# An antibody Fv against a phosphopantetheine-binding protein

The target was a phosphopantetheine-binding protein, or possibly one domain of it, from a Candidatus Rokubacteria bacterium. The modelled site spanned helix and loop residues, mixing prolines with charged side chains.

Target sequence: MNDVSREVYRIVGETLRVPPGELRPDLPIRAIPNAESIKMLTVILKVEKQFDVEIPDEATFGIETVGQFDELVQMLAAERAAANAR

Starting antibody Fv: VH: QVQLVQSGAEVKKPGASVKVSCETSGYTFTDYDISWVRQAPGHGLEWMGWIFTENGGTNYAQKLQGRVTMTTDTSTSTAYMELRSLRSDDTAVYYCARLLDYGYPDAYWGQGTLVTVSS VL: DIQMTQSPSSVSASVGDRVTITCRASQGISDYLAWFQHKPGKAPKLLIYADGKLQSGVPSRFSGSGSGTDFTLTISSLQPEDFATYYCQQYYSLPFTFGQGTRLEIK

Predicted structure:
């Protein structure tokens, strides 16, 4: 697990109160009892601040699992890092 | 100061149900979740489950699934645990506990409620 | 379920002694391990969480160490109020599970 993913899983687990052993990539976000809109917005805002990225609403369409959310964030963070290197 | 005050001891017959209350004070009830733990005489501590106080979602120990219901009343800052179809091996002291800020260990506990199940 | 095995089951010790209690998990739990003190008629008391972090108000004679599967609670100089039963708990994966307990008695 790379550093970006480690931080994404930490933010998800702390914000949604999910024990770390339950935070598998295939965990459905709907299966997380505490994953309601205000809490999910908090996750998104923390990730945006941590990685200096913007997560557009349409980018979250079709995200069903914690692993898919992690993949989105990895992609956005990599794009941000590439842009900053120029 | 954080306090969790539980309802009084109960004596029940096999097949009955019991509902234990846990009234909280000294903090914002919906900011922290509540777990329930029991200890049978001569045995160690056993985790029963936990309830998310903000939305009522639950996680139960699988051995108790189908017999236990955990609920909350946010207007009174009170958590409840109901155990149905009681058996003699459900005789125990039942504790509620509030989780710690940055993790899930049980940090603040109620005083315990003895439930005795006997014929 | 992750099994937590404590040893010894009991220990007899004197005030001033150094005591070590161990806890072994049946699978890796990183540092998601807590220690509790439990006295008859009282609620359990959290001593240590995250393997080695002291809960507020707990004396510094209590310390925790280890990671992965093998964990240790140490009391560096026993006081009269330390005679109790001690439990470890993993909070890595549901269901959270406790060790069977270690009873610390006056010699």
């Amino acid at each position: 697990m790379n550093d970006v993913s480690r931080e994404v899983y930490r933010i998800v687990g702390e914000t949604l109160r999910v024990p770390p052993g339950e935070l598998r990539p295939d965990l459905p976000i709907r299966a997380i009892p505490n994953a309601e809109s205000i809490k999910m917005l908090t996750v998104i805002l923390k990730v945006e601040k941590q990685f200096d990225v913007e997560i557009p609403d349409e980018a979250t369409f079709g995200i069903e699992t914690v692993g898919q959310f992690d993949e989105l964030v990895q992609m956005l963070a990599a794009e941000r890092a590439a842009a900053n290197a120029r | 100061q954080v306090q969790l005050v539980q309802s009084g001891a109960e004596v029940k017959k096999p097949g009955a149900s019991v509902k234990v209350s846990c009234e909280t004070s000294g903090y914002t009830f919906t900011d922290y979740d509540i777990s329930w733990v029991r200890q049978a005489p001569g045995h160690g501590l056993e985790w029963m489950g936990w309830i998310f106080t903000e939305n009522g979602g639950t996680n139960y120990a699988q051995k108790l699934q189908g017999r236990v219901t955990m609920t909350t009343d946010t207007s009174t800052s009170t958590a409840y645990m109901e155990l149905r179809s009681l058996r003699s091996d459900d005789t125990a002291v039942y504790y509620c506990a509030r989780l710690l800020d940055y993790g899930y260990p049980d940090a603040y506990w109620g005083q315990g409620t003895l439930v005795t199940v006997s014929s | 379920d992750i099994q937590m095995t404590q040893s010894p089951s009991s220990v007899s010790a004197s005030v001033g002694d150094r005591v070590t209690i161990t806890c072994r998990a049946s699978q890796g739990i990183s540092d998601y391990l807590a220690w509790f003190q439990h006295k008859p008629g009282k609620a359990p008391k959290l001593l240590i969480y995250a393997d080695g972090k002291l809960q507020s108000g707990v004396p510094s004679r209590f310390s925790g160490s280890g990671s992965g599967t093998d964990f240790t609670l140490t009391i560096s100089s026993l006081q009269p109020e330390d005679f109790a039963t001690y439990y470890c708990q993993q909070y890595y994966s549901l269901p959270f599970t406790f060790g069977q307990g270690t009873r610390l008695e006056i010699k």

Antibody residues are labelled VH or VL and numbered sequentially along each chain; residues without a chain label belong to the target. Every structure and outcome here was a computed prediction, with nothing measured in a laboratory.

At the start, VH Asp31 and VH Asp33 engaged target Arg17, while VH Trp50, VL Leu94 and VL Phe96 lay against Pro19. CDR-H2 also reached Pro33, Asn34 and Lys39, and the light chain covered Pro20, Gly21 and Glu22. Each variant was made from, and compared with, the best design so far, called the baseline.

## CDR-H1, CDR-H2 and the target's loops

The first variant had alanine in place of VH Asp31 and aspartate in place of VH Trp50, and its predicted affinity was lower. VH Asp31 had hydrogen-bonded to Arg17 through its backbone, and VH Trp50 had rested against Pro19. Trading an aromatic ring for a charge beside a proline was plausibly costly, but the variant could not be placed reliably on the target, so the cause remained uncertain.

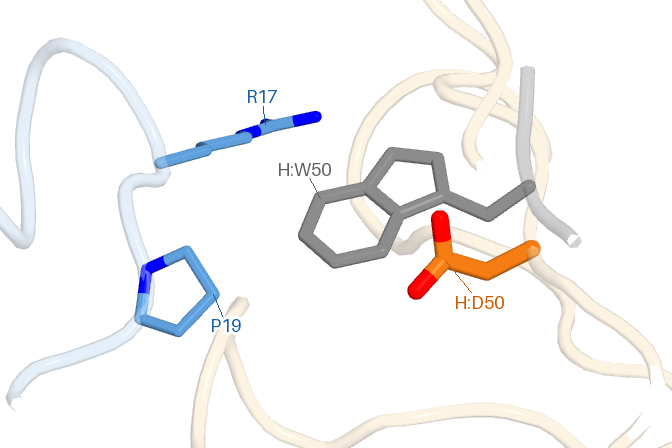
Aspartate in place of VH Trp50 near target Arg17 and Pro19, with the old side chain gray, the new one orange and target residues blue. Here and below, any dashes link polar atoms that lie close in one sampled model; a bond that most other predictions lack is treated as absent in the text.

With tyrosine in place of VH Phe52, the modelled interaction got stronger, and this variant became the baseline. Phenylalanine had lain against Pro33. Tyrosine kept that contact, extended to Arg17 and Asn34, and hydrogen-bonded to the Arg17 backbone. Its hydroxyl probably let one ring link two separate stretches of the target.

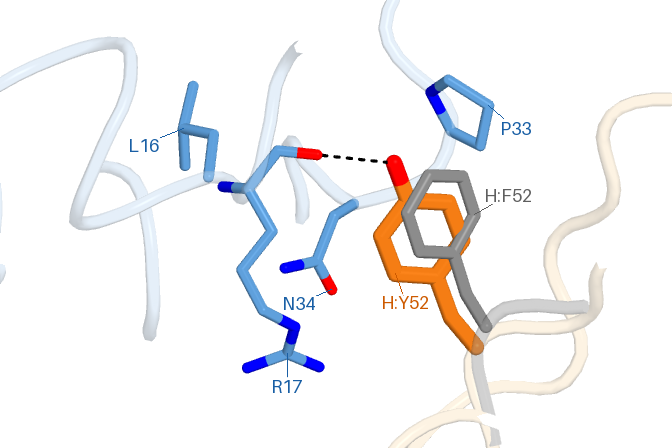
Tyrosine in place of VH Phe52, with target Leu16, Arg17, Pro33 and Asn34.

Next came glycine in place of VH Glu54, serine in place of VH Asn55 and glycine in place of VL Leu94, a combination expected to hurt greatly. VH Ser55 still hydrogen-bonded to Asn34 and also bonded to the Pro33 backbone. However, VH Gly54 lost the salt bridge to Lys39, and VL Gly94 lost the packing against Pro19 and Glu22, keeping only its backbone bond to Glu22. The antibody shifted, and a hydrogen bond from VH Tyr104 to the Arg17 backbone disappeared. No single mutation could be blamed.

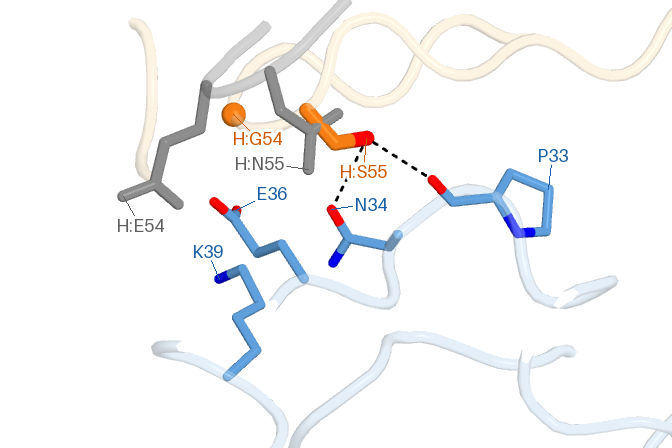
Serine in place of VH Asn55 and glycine in place of VH Glu54, with target Pro33, Asn34, Glu36 and Lys39.

## The base of CDR-H3

Serine in place of VH Asp106 lowered predicted affinity. Neither residue made a lasting contact with the target, yet the bond between VH Tyr104 and the Arg17 backbone was lost. The aspartate may have helped shape CDR-H3, an indirect role that the contacts could not confirm.

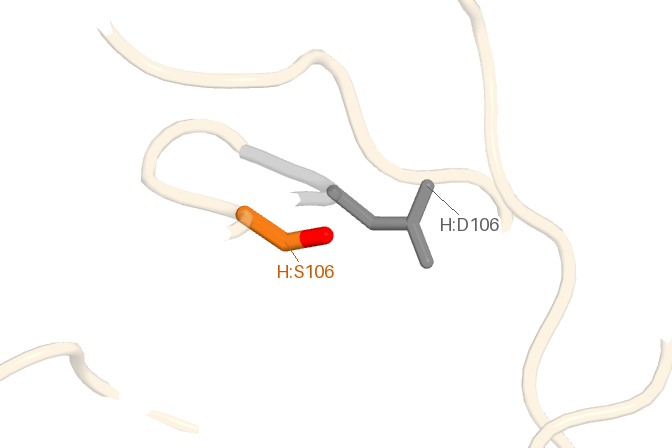
Serine in place of VH Asp106, with no target residue near enough to be drawn.

## The light chain along Pro19 to Glu22

Histidine in place of VL Tyr92 made the modelled interaction weaker. It preserved the contact with Pro20 and the backbone-to-backbone hydrogen bond with Gly21, but no longer lay snugly against that glycine. The hydrogen bonds from VL Ser93 to Glu22 and from VH Tyr104 to Arg17 also went. The smaller, more polar ring seemed to fit this surface less well.

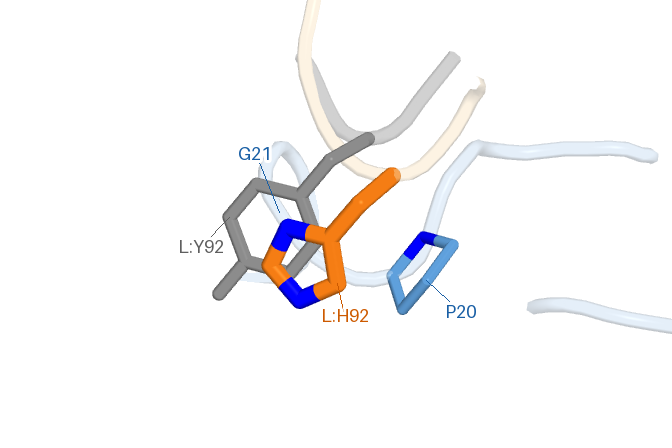
Histidine in place of VL Tyr92, with target Pro20 and Gly21.

Serine in place of VL Tyr32 was expected to hurt. Tyrosine had leaned on Pro20, which serine only grazed. VH Glu54 gained packing against Lys39, but VH Tyr52 lost its packing against Arg17, as did VL Leu94 against Glu22. Aromatic faces pair well with proline rings, and serine was probably too small to substitute.

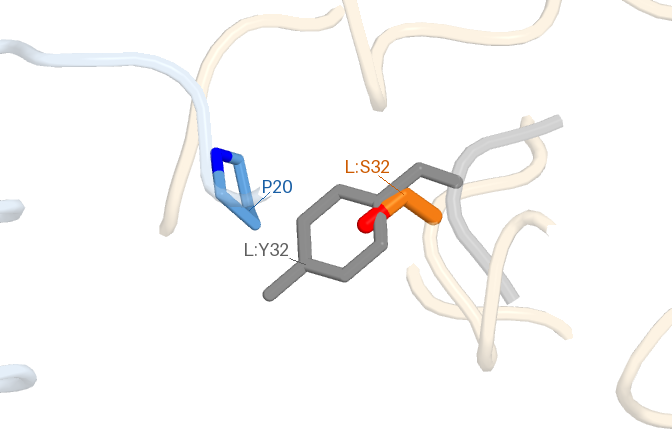
Serine in place of VL Tyr32, with target Pro20.

Isoleucine in place of VH Thr30, together with tryptophan in place of VL Leu94, gave higher predicted affinity, and both were carried forward. The isoleucine just brushed Arg17, where threonine had made no consistent contact. Tryptophan kept leucine's contacts with Pro19 and Glu22, including the backbone bond to Glu22. Meanwhile VH Tyr102 settled against Arg17, VH Trp50 left Pro19, and VH Tyr104 lost its bond to Arg17. The broad new ring may have covered Pro19 better, but the credit belonged to the pair.

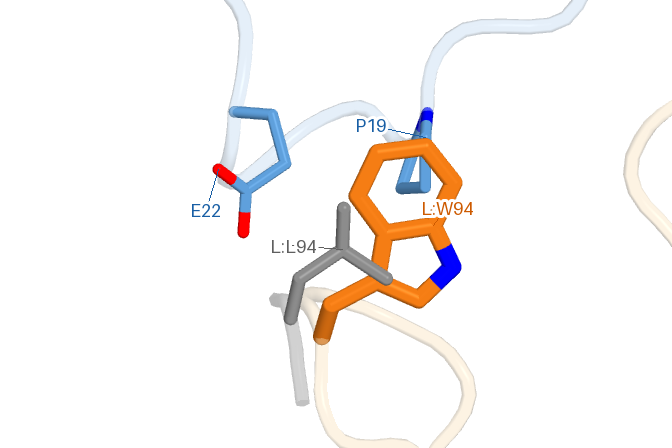
Tryptophan in place of VL Leu94, with target Pro19 and Glu22.

With tyrosine in place of VL Phe96, predicted affinity fell below that of the new baseline. Both rings sat against Pro19, so the contacts did not explain the result. Possibly the added hydroxyl was buried without a partner.

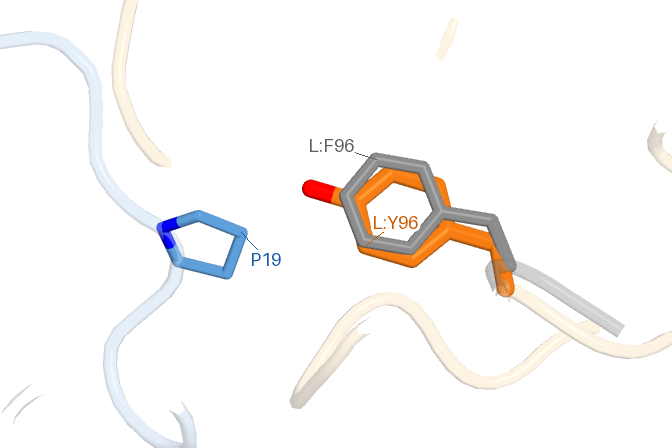
Tyrosine in place of VL Phe96, with target Pro19.

## Both chains around Arg17 and the prolines

One variant combined glycine in place of VH Asp33 with serine in place of VL Tyr92, and the modelled interaction got much weaker. Glycine removed the salt bridge to Arg17. Serine gave up the packing against Pro20 and Gly21 and the backbone bond to Gly21, merely skimming Pro19 and Glu22. The antibody sat differently on the target, perhaps because both chains had lost an anchor at once.

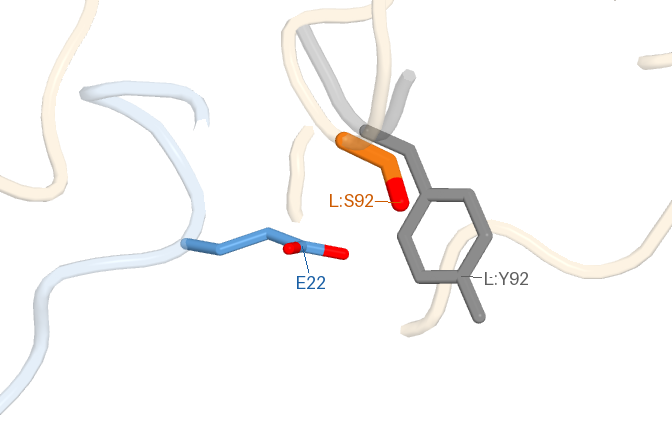
Serine in place of VL Tyr92, with target Glu22 and the old binder laid onto the new pose.

Glutamate in place of VH Asp31, paired with tyrosine in place of VL Phe96, was expected to hurt. Glutamate retained the hydrogen bond to Arg17, which used the antibody's backbone, and tyrosine still met Pro19. The tyrosine had been unfavorable alone and could account for the decline, leaving the glutamate's effect unknown.

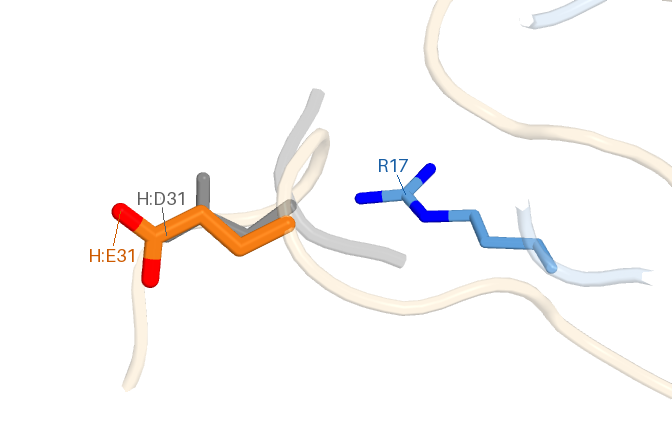
Glutamate in place of VH Asp31, with target Arg17.

Phenylalanine in place of VH Tyr102 left predicted affinity about the same, and the baseline kept tyrosine. Both rings contacted Glu14 and Arg17, and phenylalanine also reached Gly13 and Val18. The hydroxyl therefore appeared dispensable here, and touching more residues brought no clear benefit.

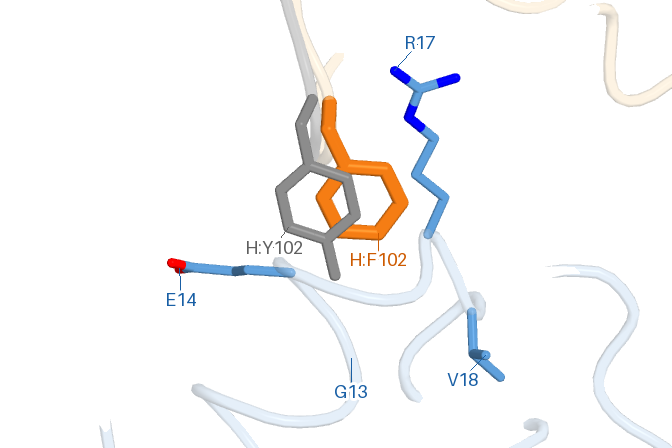
Phenylalanine in place of VH Tyr102, with target Gly13, Glu14, Arg17 and Val18.

## CDR-H3 and CDR-L3 from Glu14 to Glu22

Aspartate in place of VH Tyr32, aspartate in place of VH Gly103 and threonine in place of VL Ser93 were together expected to help, and all three entered the baseline. VH Asp32, like the tyrosine, hardly reached Arg17. VH Asp103 added contact with Glu14, although both are acidic. VL Thr93 stayed against Gly21 and hydrogen-bonded to Glu22, which serine had only rested against in the preceding baseline. VH Asp33 also gained packing against Arg17, and VH Tyr102 against Val18 and Pro19. The fit seemed closer overall, though no mutation's share was isolated.

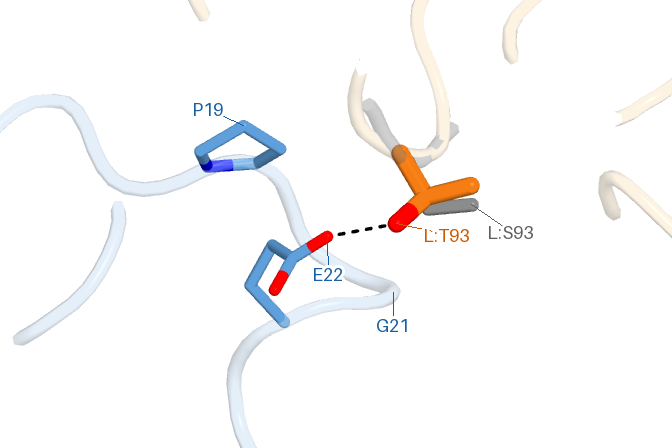
Threonine in place of VL Ser93, with target Pro19, Gly21 and Glu22.

With aspartate in place of VL Thr93 and tyrosine in place of VL Phe96, predicted affinity was far lower. Tyrosine still touched Pro19, while aspartate replaced the hydrogen bond to Glu22 with a negative charge beside it. Across the interface, VH Tyr52 lost its Arg17 backbone bond and its Pro33 contact, and VH Asn55 lost its Pro33 backbone bond. Repulsion from Glu22 probably added to the tyrosine's cost.

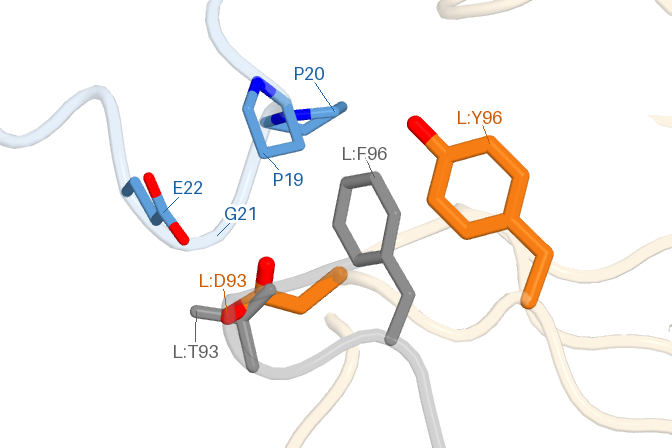
Aspartate in place of VL Thr93 and tyrosine in place of VL Phe96, with target Pro19, Pro20, Gly21 and Glu22.

Glycine in place of VL Trp94 greatly weakened the modelled interaction. The backbone bond to Glu22 survived, but the packing against Pro19 and Glu22 vanished. Although VH Trp50 returned to Pro19, VH Tyr52 and VH Tyr102 no longer pressed against Arg17, and VH Glu54 lost its salt bridge to Lys39. This single mutation suggested that bulk at VL position 94 steadied the wider interface, consistent with the earlier variants carrying glycine or tryptophan there.

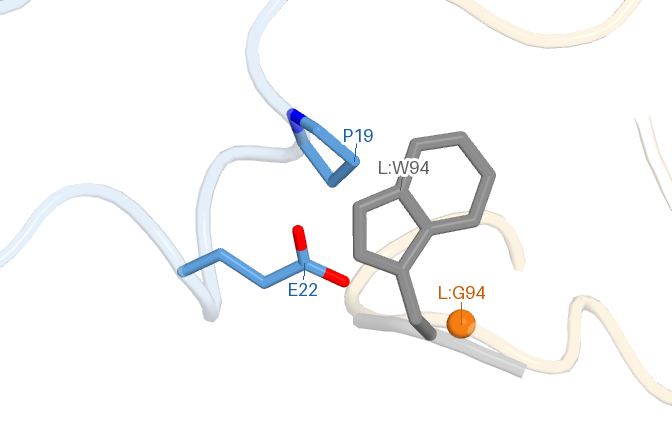
Glycine in place of VL Trp94, with target Pro19 and Glu22.

Glycine in place of VH Asp103, isoleucine in place of VL Thr93 and tyrosine in place of VL Phe96 were expected to hurt severely. Glycine kept only a faint contact with Glu14. Isoleucine lay against Gly21 and Glu22 but lacked threonine's hydrogen-bonding hydroxyl, and tyrosine remained on Pro19. Either loss may have compounded the tyrosine's penalty.

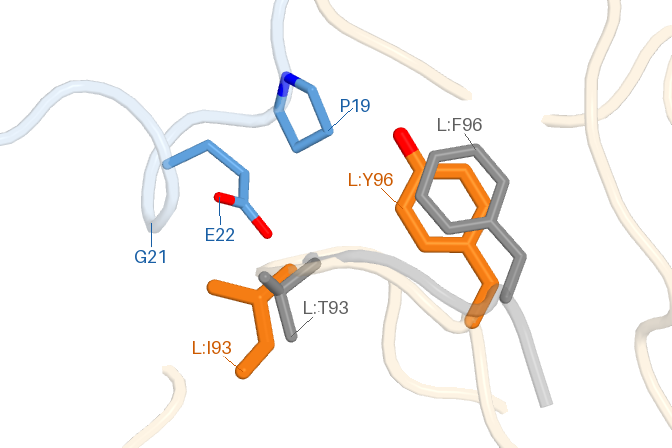
Isoleucine in place of VL Thr93 and tyrosine in place of VL Phe96, with target Pro19, Gly21 and Glu22.

## The whole interface

The best design carried VH Ile30, VH Asp32, VH Tyr52, VH Asp103, VL Thr93 and VL Trp94. Its predicted affinity was much higher than the starting design's, and its interface was modelled with moderate confidence.

Final design: VH: QVQLVQSGAEVKKPGASVKVSCETSGYTFIDDDISWVRQAPGHGLEWMGWIYTENGGTNYAQKLQGRVTMTTDTSTSTAYMELRSLRSDDTAVYYCARLLDYDYPDAYWGQGTLVTVSS VL: DIQMTQSPSSVSASVGDRVTITCRASQGISDYLAWFQHKPGKAPKLLIYADGKLQSGVPSRFSGSGSGTDFTLTISSLQPEDFATYYCQQYYTWPFTFGQGTRLEIK

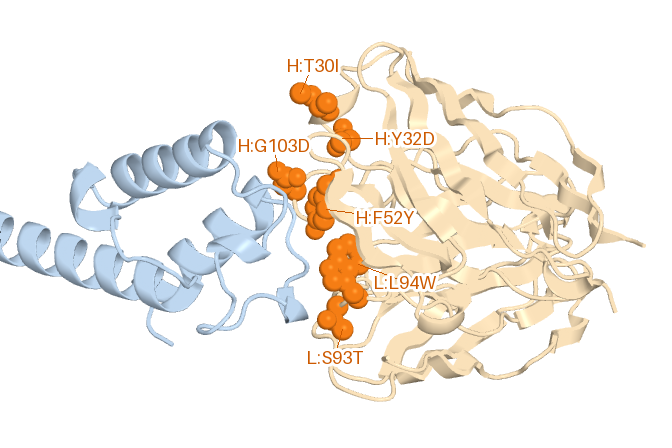
The whole final complex, with the target pale blue, the binder pale orange and side chains that differ from the start as orange spheres.

The predictions favored aromatic side chains around target Pro19 and Pro20: tyrosine at VL 32 and VL 92, tryptophan at VL 94, and phenylalanine at VL 96. Beside Glu22, they favored designs with a small hydroxyl-bearing residue at VL 93. On the heavy chain, they preferred tyrosine at VH 52, bridging Arg17 and Pro33, and accepted tyrosine or phenylalanine at VH 102. The favored design also paired VH Asp33 with Arg17, VH Glu54 with Lys39, VH Asn55 with Asn34 and VH Asp103 with Glu14, although none of these positions was changed alone.

The predictions disfavored glycine at VL 94, smaller side chains at VL 32 or VL 92, tyrosine at VL 96, and serine at VH 106. With less certainty, because other mutations came along, they also argued against removing the salt bridges or placing aspartate or isoleucine at VL 93.